# Mutating a minibinder against a DUF304 domain-containing protein

The target is a DUF304 domain-containing protein from a Bacteroidales bacterium.

Target sequence: MENVFHSRSTFTSLLFNGKLNHILNPWHIFVDANQETITVRNRNPFLIGFDEQIVSFRYIRSIIIDEHLFGADIHVKVLGGSASVYCISKRDAKTIKNILLEYNRTKKGKGIIFS

Starting binder sequence: SNSEKELKKLIRNSAEAVEILKKGGEEYAVQLATAQRLLKILQGAENGELSPEEATKLATLTMKAVVAMEAGDEEEAEEILEELEKYFQKLFGN

Predicted structure:
């Protein structure tokens, strides 16, 4: 019923930026506005499963969206660390930004800072 | 020049991507065809058939079209393909 927004690294962005070890194993990002979580998934470089970082919106201090010619990189900053995905389409990065801006609209006090 | 350095980098990336994509099997056939086409365009510059600037622009437009198609943005893809056709006619039409 409710959908999780899902994006993955595009082939052309990976190619242009030389992220060739990720062509068959793209980054994934899942944004669940109802559960208020962001999940970042990357394949374990040793080919045993994958690394997954689940971050609740309330722990996010800021989001950095770095646009480049063929895509965007998203850095989710929390206290003591970050979760990053690379080479997402600019359209999908904009969608993710809009989801998080809607969350900010309903939150009193400190919201997610975009830069 | 910066254009020549970018051309060599993209040739290297495209050639390596072709080899990686061959291992990916049939689900990566579209990406493989794209990488092969890009490599062919870029090698045209090395062969003197296109300038490095012409090859880079043609490759860039091809990549932008693929990005738009991957995003499902048919309107943007159509605009880029029209620009690609115009540029192709500029280079090879008379």
């Amino acid at each position: 019923m409710e959908n999780v927004f899902h994006s993955r690294s595009t082939f052309t962005s990976l190619l242009f930026n030389g992220k060739l070890n990720h062509i068959l194993n793209p980054w994934h990002i899942f944004v669940d506005a109802n559960q208020e979580t962001i999940t970042v998934r990357n394949r374990n470089p040793f080919l045993i499963g994958f690394d997954e970082q689940i971050v609740s919106f309330r722990y996010i201090r800021s989001i950095i969206i770095d646009e480049h010619l063929f895509g965007a990189d998203i850095h989710v900053k929390v206290l003591g660390g970050s979760a990053s995905v690379y080479c997402i389409s600019k359209r999908d990065a904009k969608t993710i930004k809009n989801i998080l801006l809607e969350y900010n609209r309903t939150k009193k006090g400190k919201g997610i800072i975009f830069s | 020049s910066n254009s020549e350095k970018e051309l060599k980098k993209l040739i290297r990336n495209s050639a390596e991507a072709v080899e990686i994509l061959k291992k990916g099997g049939e689900e990566y056939a579209v990406q493989l065809a794209t990488a092969q086409r890009l490599l062919k365009i870029l090698q045209g510059a090395e062969n003197g058939e296109l300038s490095p600037e012409e090859a880079t622009k043609l490759a860039t437009l091809t990549m932008k079209a693929v990005v738009a198609m991957e995003a499902g943005d048919e309107e943007e893809a159509e605009e880029i393909l029209e620009e690609l056709e115009k540029y192709f006619q500029k280079l090879f039409g008379n």

Every structure and every effect on binding described here is computed, not measured.

## Y28S

Binder Y28, in the loop after helix 1, rests against target L24. Does binding rise after Y28S?

Prediction: No, it falls. The mutant has no reliable modelled pose on the target. Serine is probably too short to cover the leucine as the aromatic ring does.

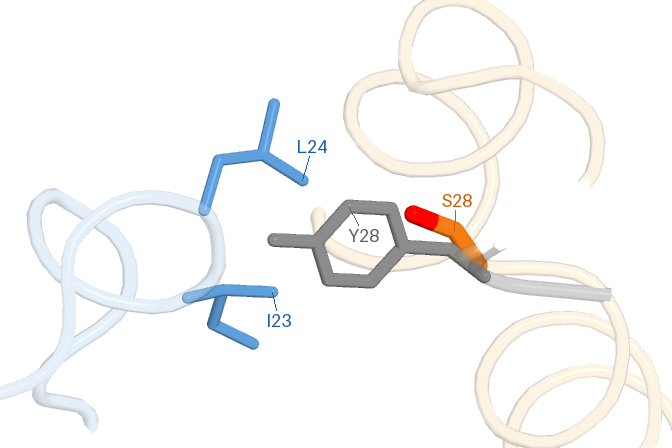
Y28S beside target I23 and L24, with the old side chain gray, the new one orange and target residues blue. Each close-up shows one of several predicted models, with close polar atoms joined by dashes; a bond that most other predictions lack is treated as absent in the text.

## E70L

Binder E70, in helix 3, only grazes target T10, F11 and T12. Is it correct to say that the E70L mutant outperforms the current lead?

Prediction: Incorrect; it underperforms, and its placement becomes uncertain. Although the glutamate's contact is light, this threonine-rich spot may favor a hydrogen-bond acceptor, which leucine's side chain lacks.

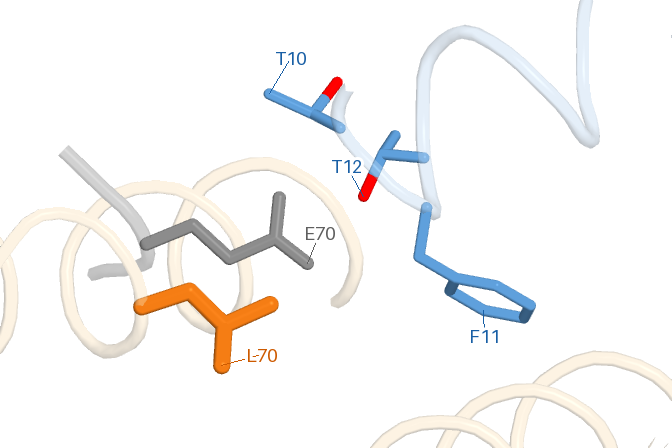
E70L with target T10, F11 and T12.

## L10A, N13R and Y28N

Binder L10 packs against target F16, and N13, also in helix 1, hydrogen-bonds to the backbone of target L15. Binder Y28 covers target L24. Does the L10A/N13R/Y28N mutant bind more tightly than the current lead?

Prediction: No, less tightly, with no dependable pose. Two hydrophobic contacts lose bulk and a short amide becomes a long cation, so any of the three mutations could be responsible.

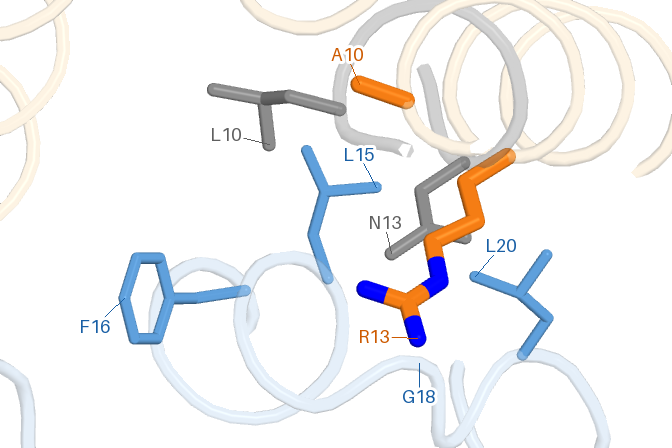
N13R and L10A near target L15, F16, G18 and L20.

## N13P

Would you expect N13P alone, replacing the binder asparagine that bonds to target L15's backbone, to loosen the binder's hold?

Prediction: Yes, it loosens, and no convincing complex emerges. The likely cost is the lost amide, and proline may also distort helix 1.

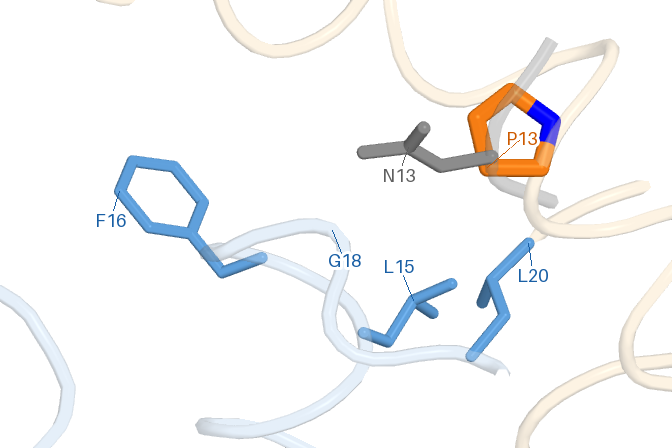
N13P near target L15, F16, G18 and L20.

## L10D, L38I and D73E

Binder L10 lies against target F16. Binder L38, in helix 2, brushes target L15, and binder D73, in a loop, brushes target R91. Is L10D/L38I/D73E a gain or a loss for binding, in your view?

Prediction: Seemingly a loss, leaving the pose unresolved. Putting a charge against a phenylalanine is the most obvious suspect, but the two conservative mutations cannot be cleared.

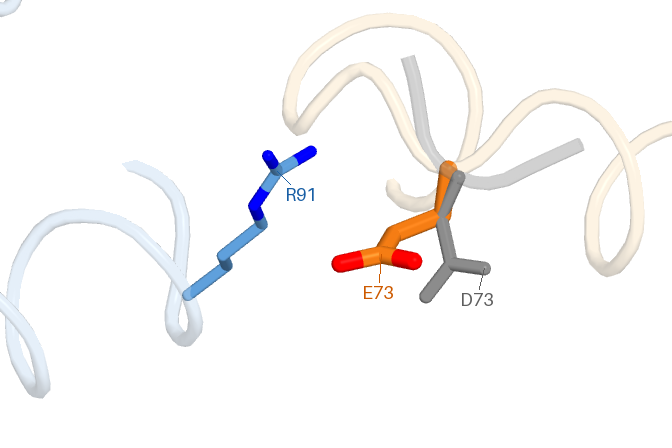
D73E and target R91, with the mutant laid onto the earlier design's pose.

## G93S

Binder G93, at the end of helix 4, makes no lasting contact with the target. Does binding rise after G93S?

Prediction: No, it stays about flat. Serine makes no steady contact either, which fits a tolerant position outside the interface. The starting design remains the current lead.

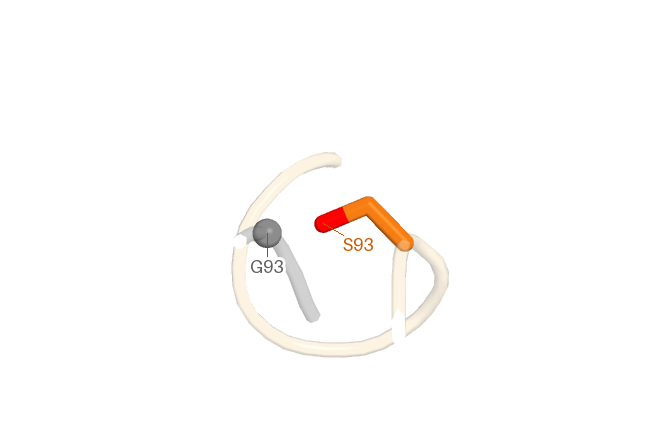
G93S, with the old binder laid onto the new pose and no target residue close enough to draw.

## N13I

Binder N13 supplies the hydrogen bond to target L15's backbone. Is it correct to say that the N13I mutant outperforms the current lead?

Prediction: Incorrect; it underperforms and cannot be placed with confidence. Isoleucine is similar in size but nonpolar. Together with the proline and arginine mutants, this suggests that the site favors asparagine's short polar amide.

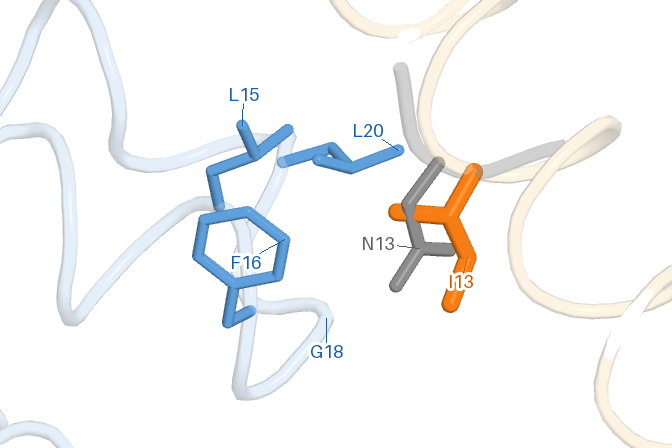
N13I near target L15, F16, G18 and L20.

## L38F

Binder L38 makes only marginal contact with target L15 from helix 2. Does the L38F mutant bind more tightly than the current lead?

Prediction: No, less tightly, and the docking is uncertain. So light a contact explains little, though leucine's particular shape may matter for packing the binder's own helices.

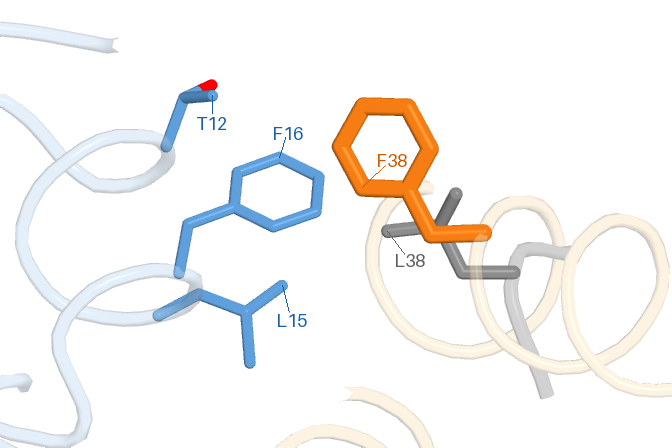
L38F with target T12, L15 and F16.

## E16Y, I20Y and L38V

In helix 1, binder E16 leans on target L20, and binder I20 on target L20 and L24. Binder L38 skims target L15. Would you expect E16Y/I20Y/L38V to loosen the binder's hold?

Prediction: Yes, it loosens, with no trustworthy pose. Two tyrosines may crowd the target's leucines, or valine may fit poorly where leucine sits. Their effects cannot be separated.

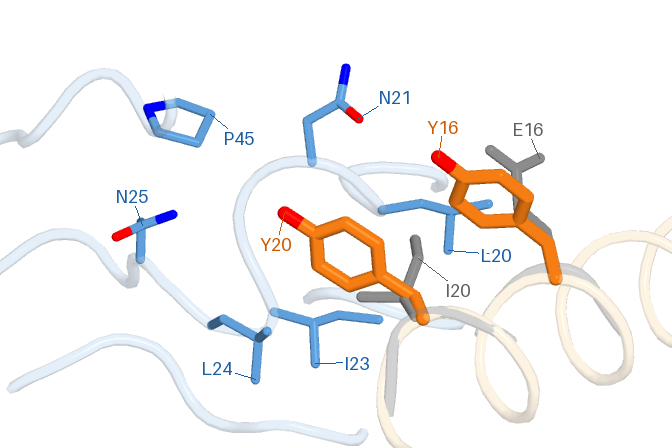
I20Y and E16Y with target L20, N21, I23, L24, N25 and P45.

## S3N, G72D and E85K

Binder S3 in helix 1, G72 in a loop and E85 in helix 4 all lack steady target contacts. Would you call S3N/G72D/E85K a gain or a loss?

Prediction: Seemingly neither; a wash. None of the new side chains engages the target consistently, which probably explains why the charge changes matter so little. They are not kept.

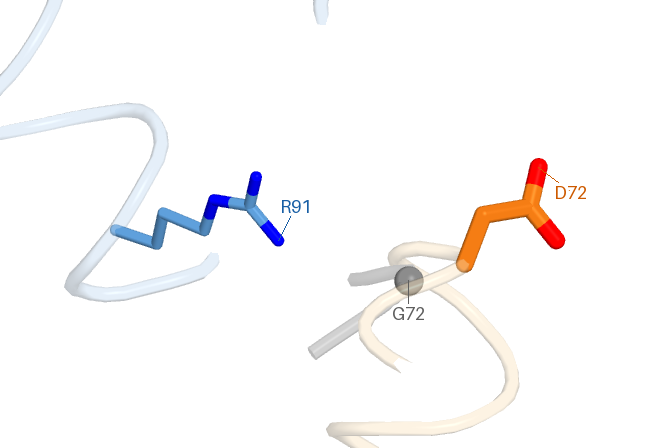
G72D near target R91.

## G24M

Binder G24, late in helix 1, just reaches target L24. Does binding rise after G24M?

Prediction: No, it falls, and the binder finds no clear placement. Having no side chain, glycine may leave room for the target's leucine that methionine would take up.

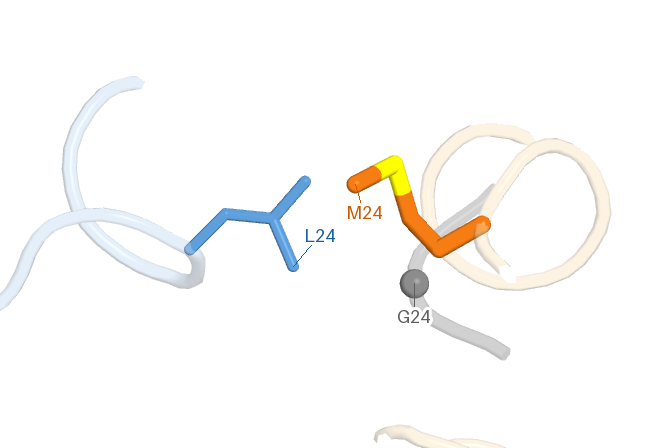
Binder mutation G24M beside target L24.

## M63R

Binder M63, in helix 3, nestles against target F16 and F70. Is it correct to say that the M63R mutant outperforms the current lead?

Prediction: Incorrect; it underperforms, without a credible pose. Flexible, nonpolar methionine suits two aromatic rings, whereas arginine probably brings a charge that is costly to bury.

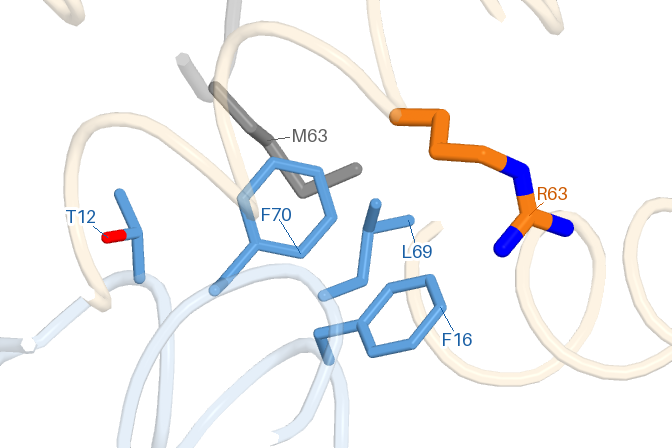
M63R with target T12, F16, L69 and F70, the mutant laid onto the earlier design's pose.

## Q31E

Binder Q31, in helix 2, lies against target F11. Does the Q31E mutant bind more tightly than the current lead?

Prediction: Yes, more tightly, and it becomes the current lead. Glutamate has nearly the same shape and still packs against F11, so that contact does not explain the gain. The added negative charge may help indirectly.

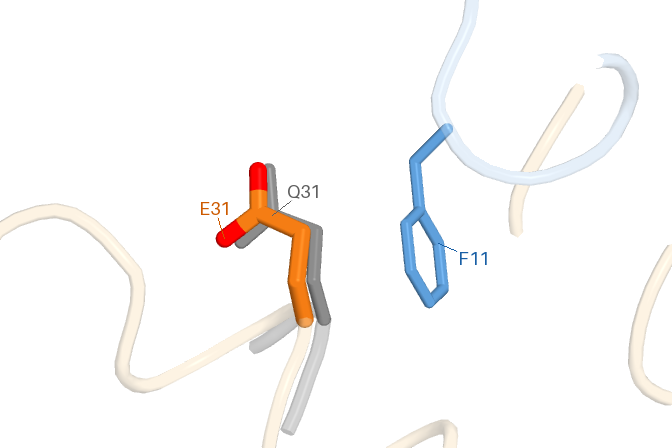
Q31E beside target F11.

## Y28H, E31Q and M63R

In the current lead, binder Y28 both covers target L24 and hydrogen-bonds to its backbone. Binder E31 touches target F11, and binder M63 meets target T12, F16 and F70. Would you expect Y28H/E31Q/M63R to loosen the hold?

Prediction: Yes, it loosens greatly, and the pose is no longer reliable. The mutant undoes the helpful Q31E and repeats M63R, which was unfavorable alone. Histidine may also fall short of tyrosine's reach, but its share is unknown.

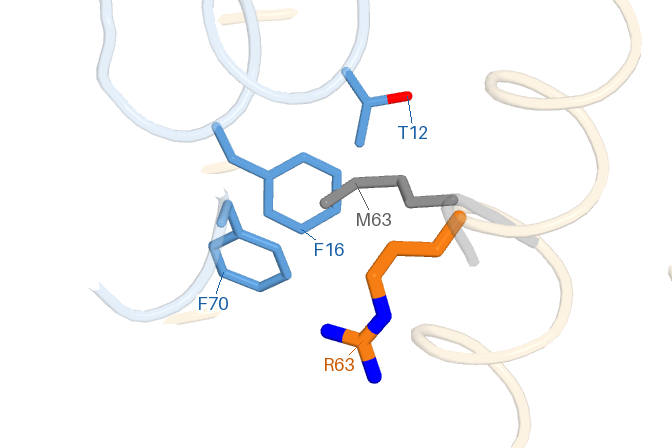
M63R with target T12, F16 and F70.

## I41V

Binder I41, in helix 2, has no persistent contact with the target. Is I41V a gain or a loss, in your view?

Prediction: Seemingly a loss, with the placement left in doubt. Target contacts offer no explanation. Removing one carbon might weaken the internal packing that positions the binding helices.

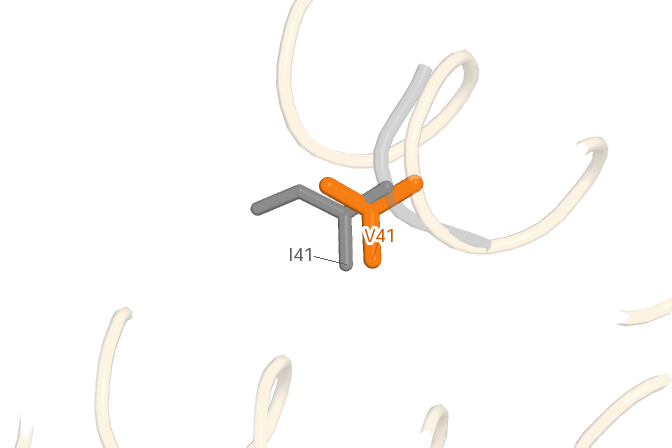
I41V, with no target residue close enough to draw.

## E70K

In the current lead, binder E70 hydrogen-bonds to the backbone of target F11. Does binding rise after E70K?

Prediction: No, it falls sharply, and no well-defined complex remains. A carboxylate can accept a hydrogen bond from a backbone NH, while lysine's charged amine only donates. As with leucine here, the missing acceptor is the likely cause.

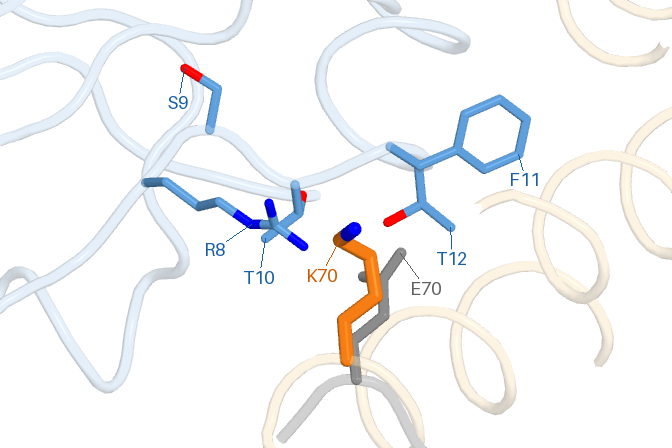
E70K with target R8, S9, T10, F11 and T12, the mutant laid onto the earlier design's pose.

## L61E, G72N and G93S

Binder L61 in helix 3, G72 in the following loop and G93 in helix 4 have no steady hold on the target. Is it correct to say that the L61E/G72N/G93S mutant outperforms the current lead?

Prediction: Correct; it outperforms it by a wide margin and becomes the current lead, carrying Q31E forward. Binder N72 hydrogen-bonds to target D92, while E61 and S93 make no steady contact.

The interface also shifts elsewhere. Binder E70 gains a hydrogen bond to target T12's backbone, binder E76 gains one to target S89, and binder V66 moves from target T12 to F11. Binder T34 loses touch with target F11, and binder M63 with target F70.

Asparagine's amide can donate to an aspartate, which the aspartate tried earlier at position 72 normally cannot. G72N is thus a plausible contributor, and G93S alone made little difference in the starting design. However, L61E could act indirectly, and no mutant separates it from G72N.

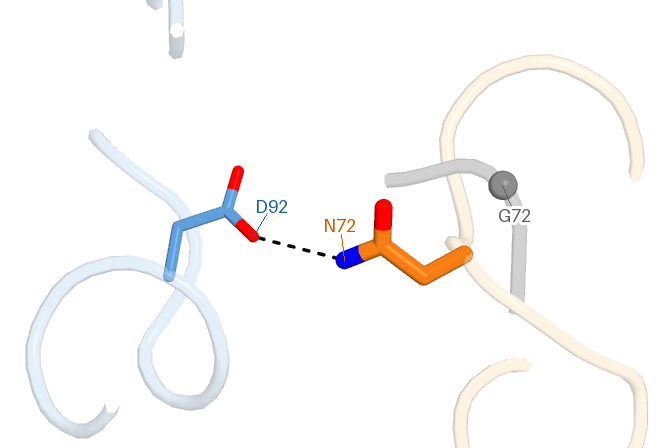
G72N and target D92, with the old binder laid onto the new pose.

## E70M, Y87Q and F88M

Binder E70 now packs against target T10 and hydrogen-bonds to the backbones of F11 and T12 and to T12's side chain. In helix 4, binder Y87 contacts target F16, L69 and F70, and binder F88 contacts target F16. Does the E70M/Y87Q/F88M mutant bind more tightly than the current lead?

Prediction: No, less tightly. Binder M70 still touches target T10, but the hydrogen bonds are gone. Binder Q87 keeps target L69 and F70 and loses F16. Binder M88 retains that contact with F16, while binder M63 loses its own. Both the lost bonds and the thinner cover over F16 probably matter, in unknown proportions.

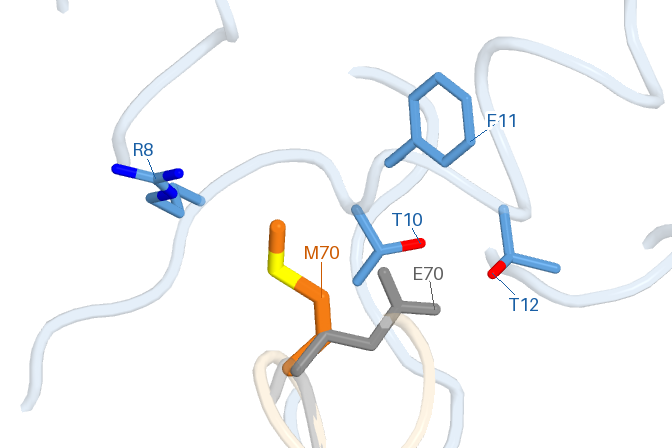
E70M with target R8, T10, F11 and T12.

## What the target wants from a binder

The best design carries Q31E, L61E, G72N and G93S. It is predicted to bind far better than the start, with a confidently modelled interface.

Final binder sequence: SNSEKELKKLIRNSAEAVEILKKGGEEYAVELATAQRLLKILQGAENGELSPEEATKLATETMKAVVAMEANDEEEAEEILEELEKYFQKLFSN

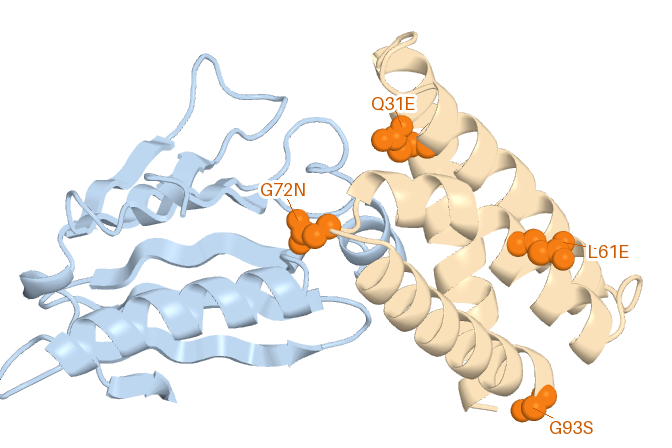
The whole final complex, with the target pale blue, the binder pale orange and side chains that differ from the start as orange spheres.

The predictions favor broad hydrophobic cover. Binder L10, M63, L84, Y87 and F88 surround target F16, with L84 and Y87 also reaching target F70. Binder L21, E31 and V66 meet target F11, and position 31 does better as glutamate than as glutamine. Binder I20, L21 and Y28 cover the target's L20, I23 and L24 patch, where position 28 appears to need a large ring.

They also favor precisely placed polar groups: asparagine at binder position 13 for target L15's backbone, and glutamate at binder position 70 for target F11 and T12. At the edge of the modelled site, binder N72 bonds to target D92, binder E76 bonds to target S89, and binder D73 and E79 form salt bridges with target R91. None of these edge contacts is tested in isolation.

The predictions argue against a nonpolar or positive side chain at binder position 70, arginine at 63, bulk at 24, and loss of the amide at 13. They also favor leaving binder L38 and I41 alone, even though these have little or no contact with the target.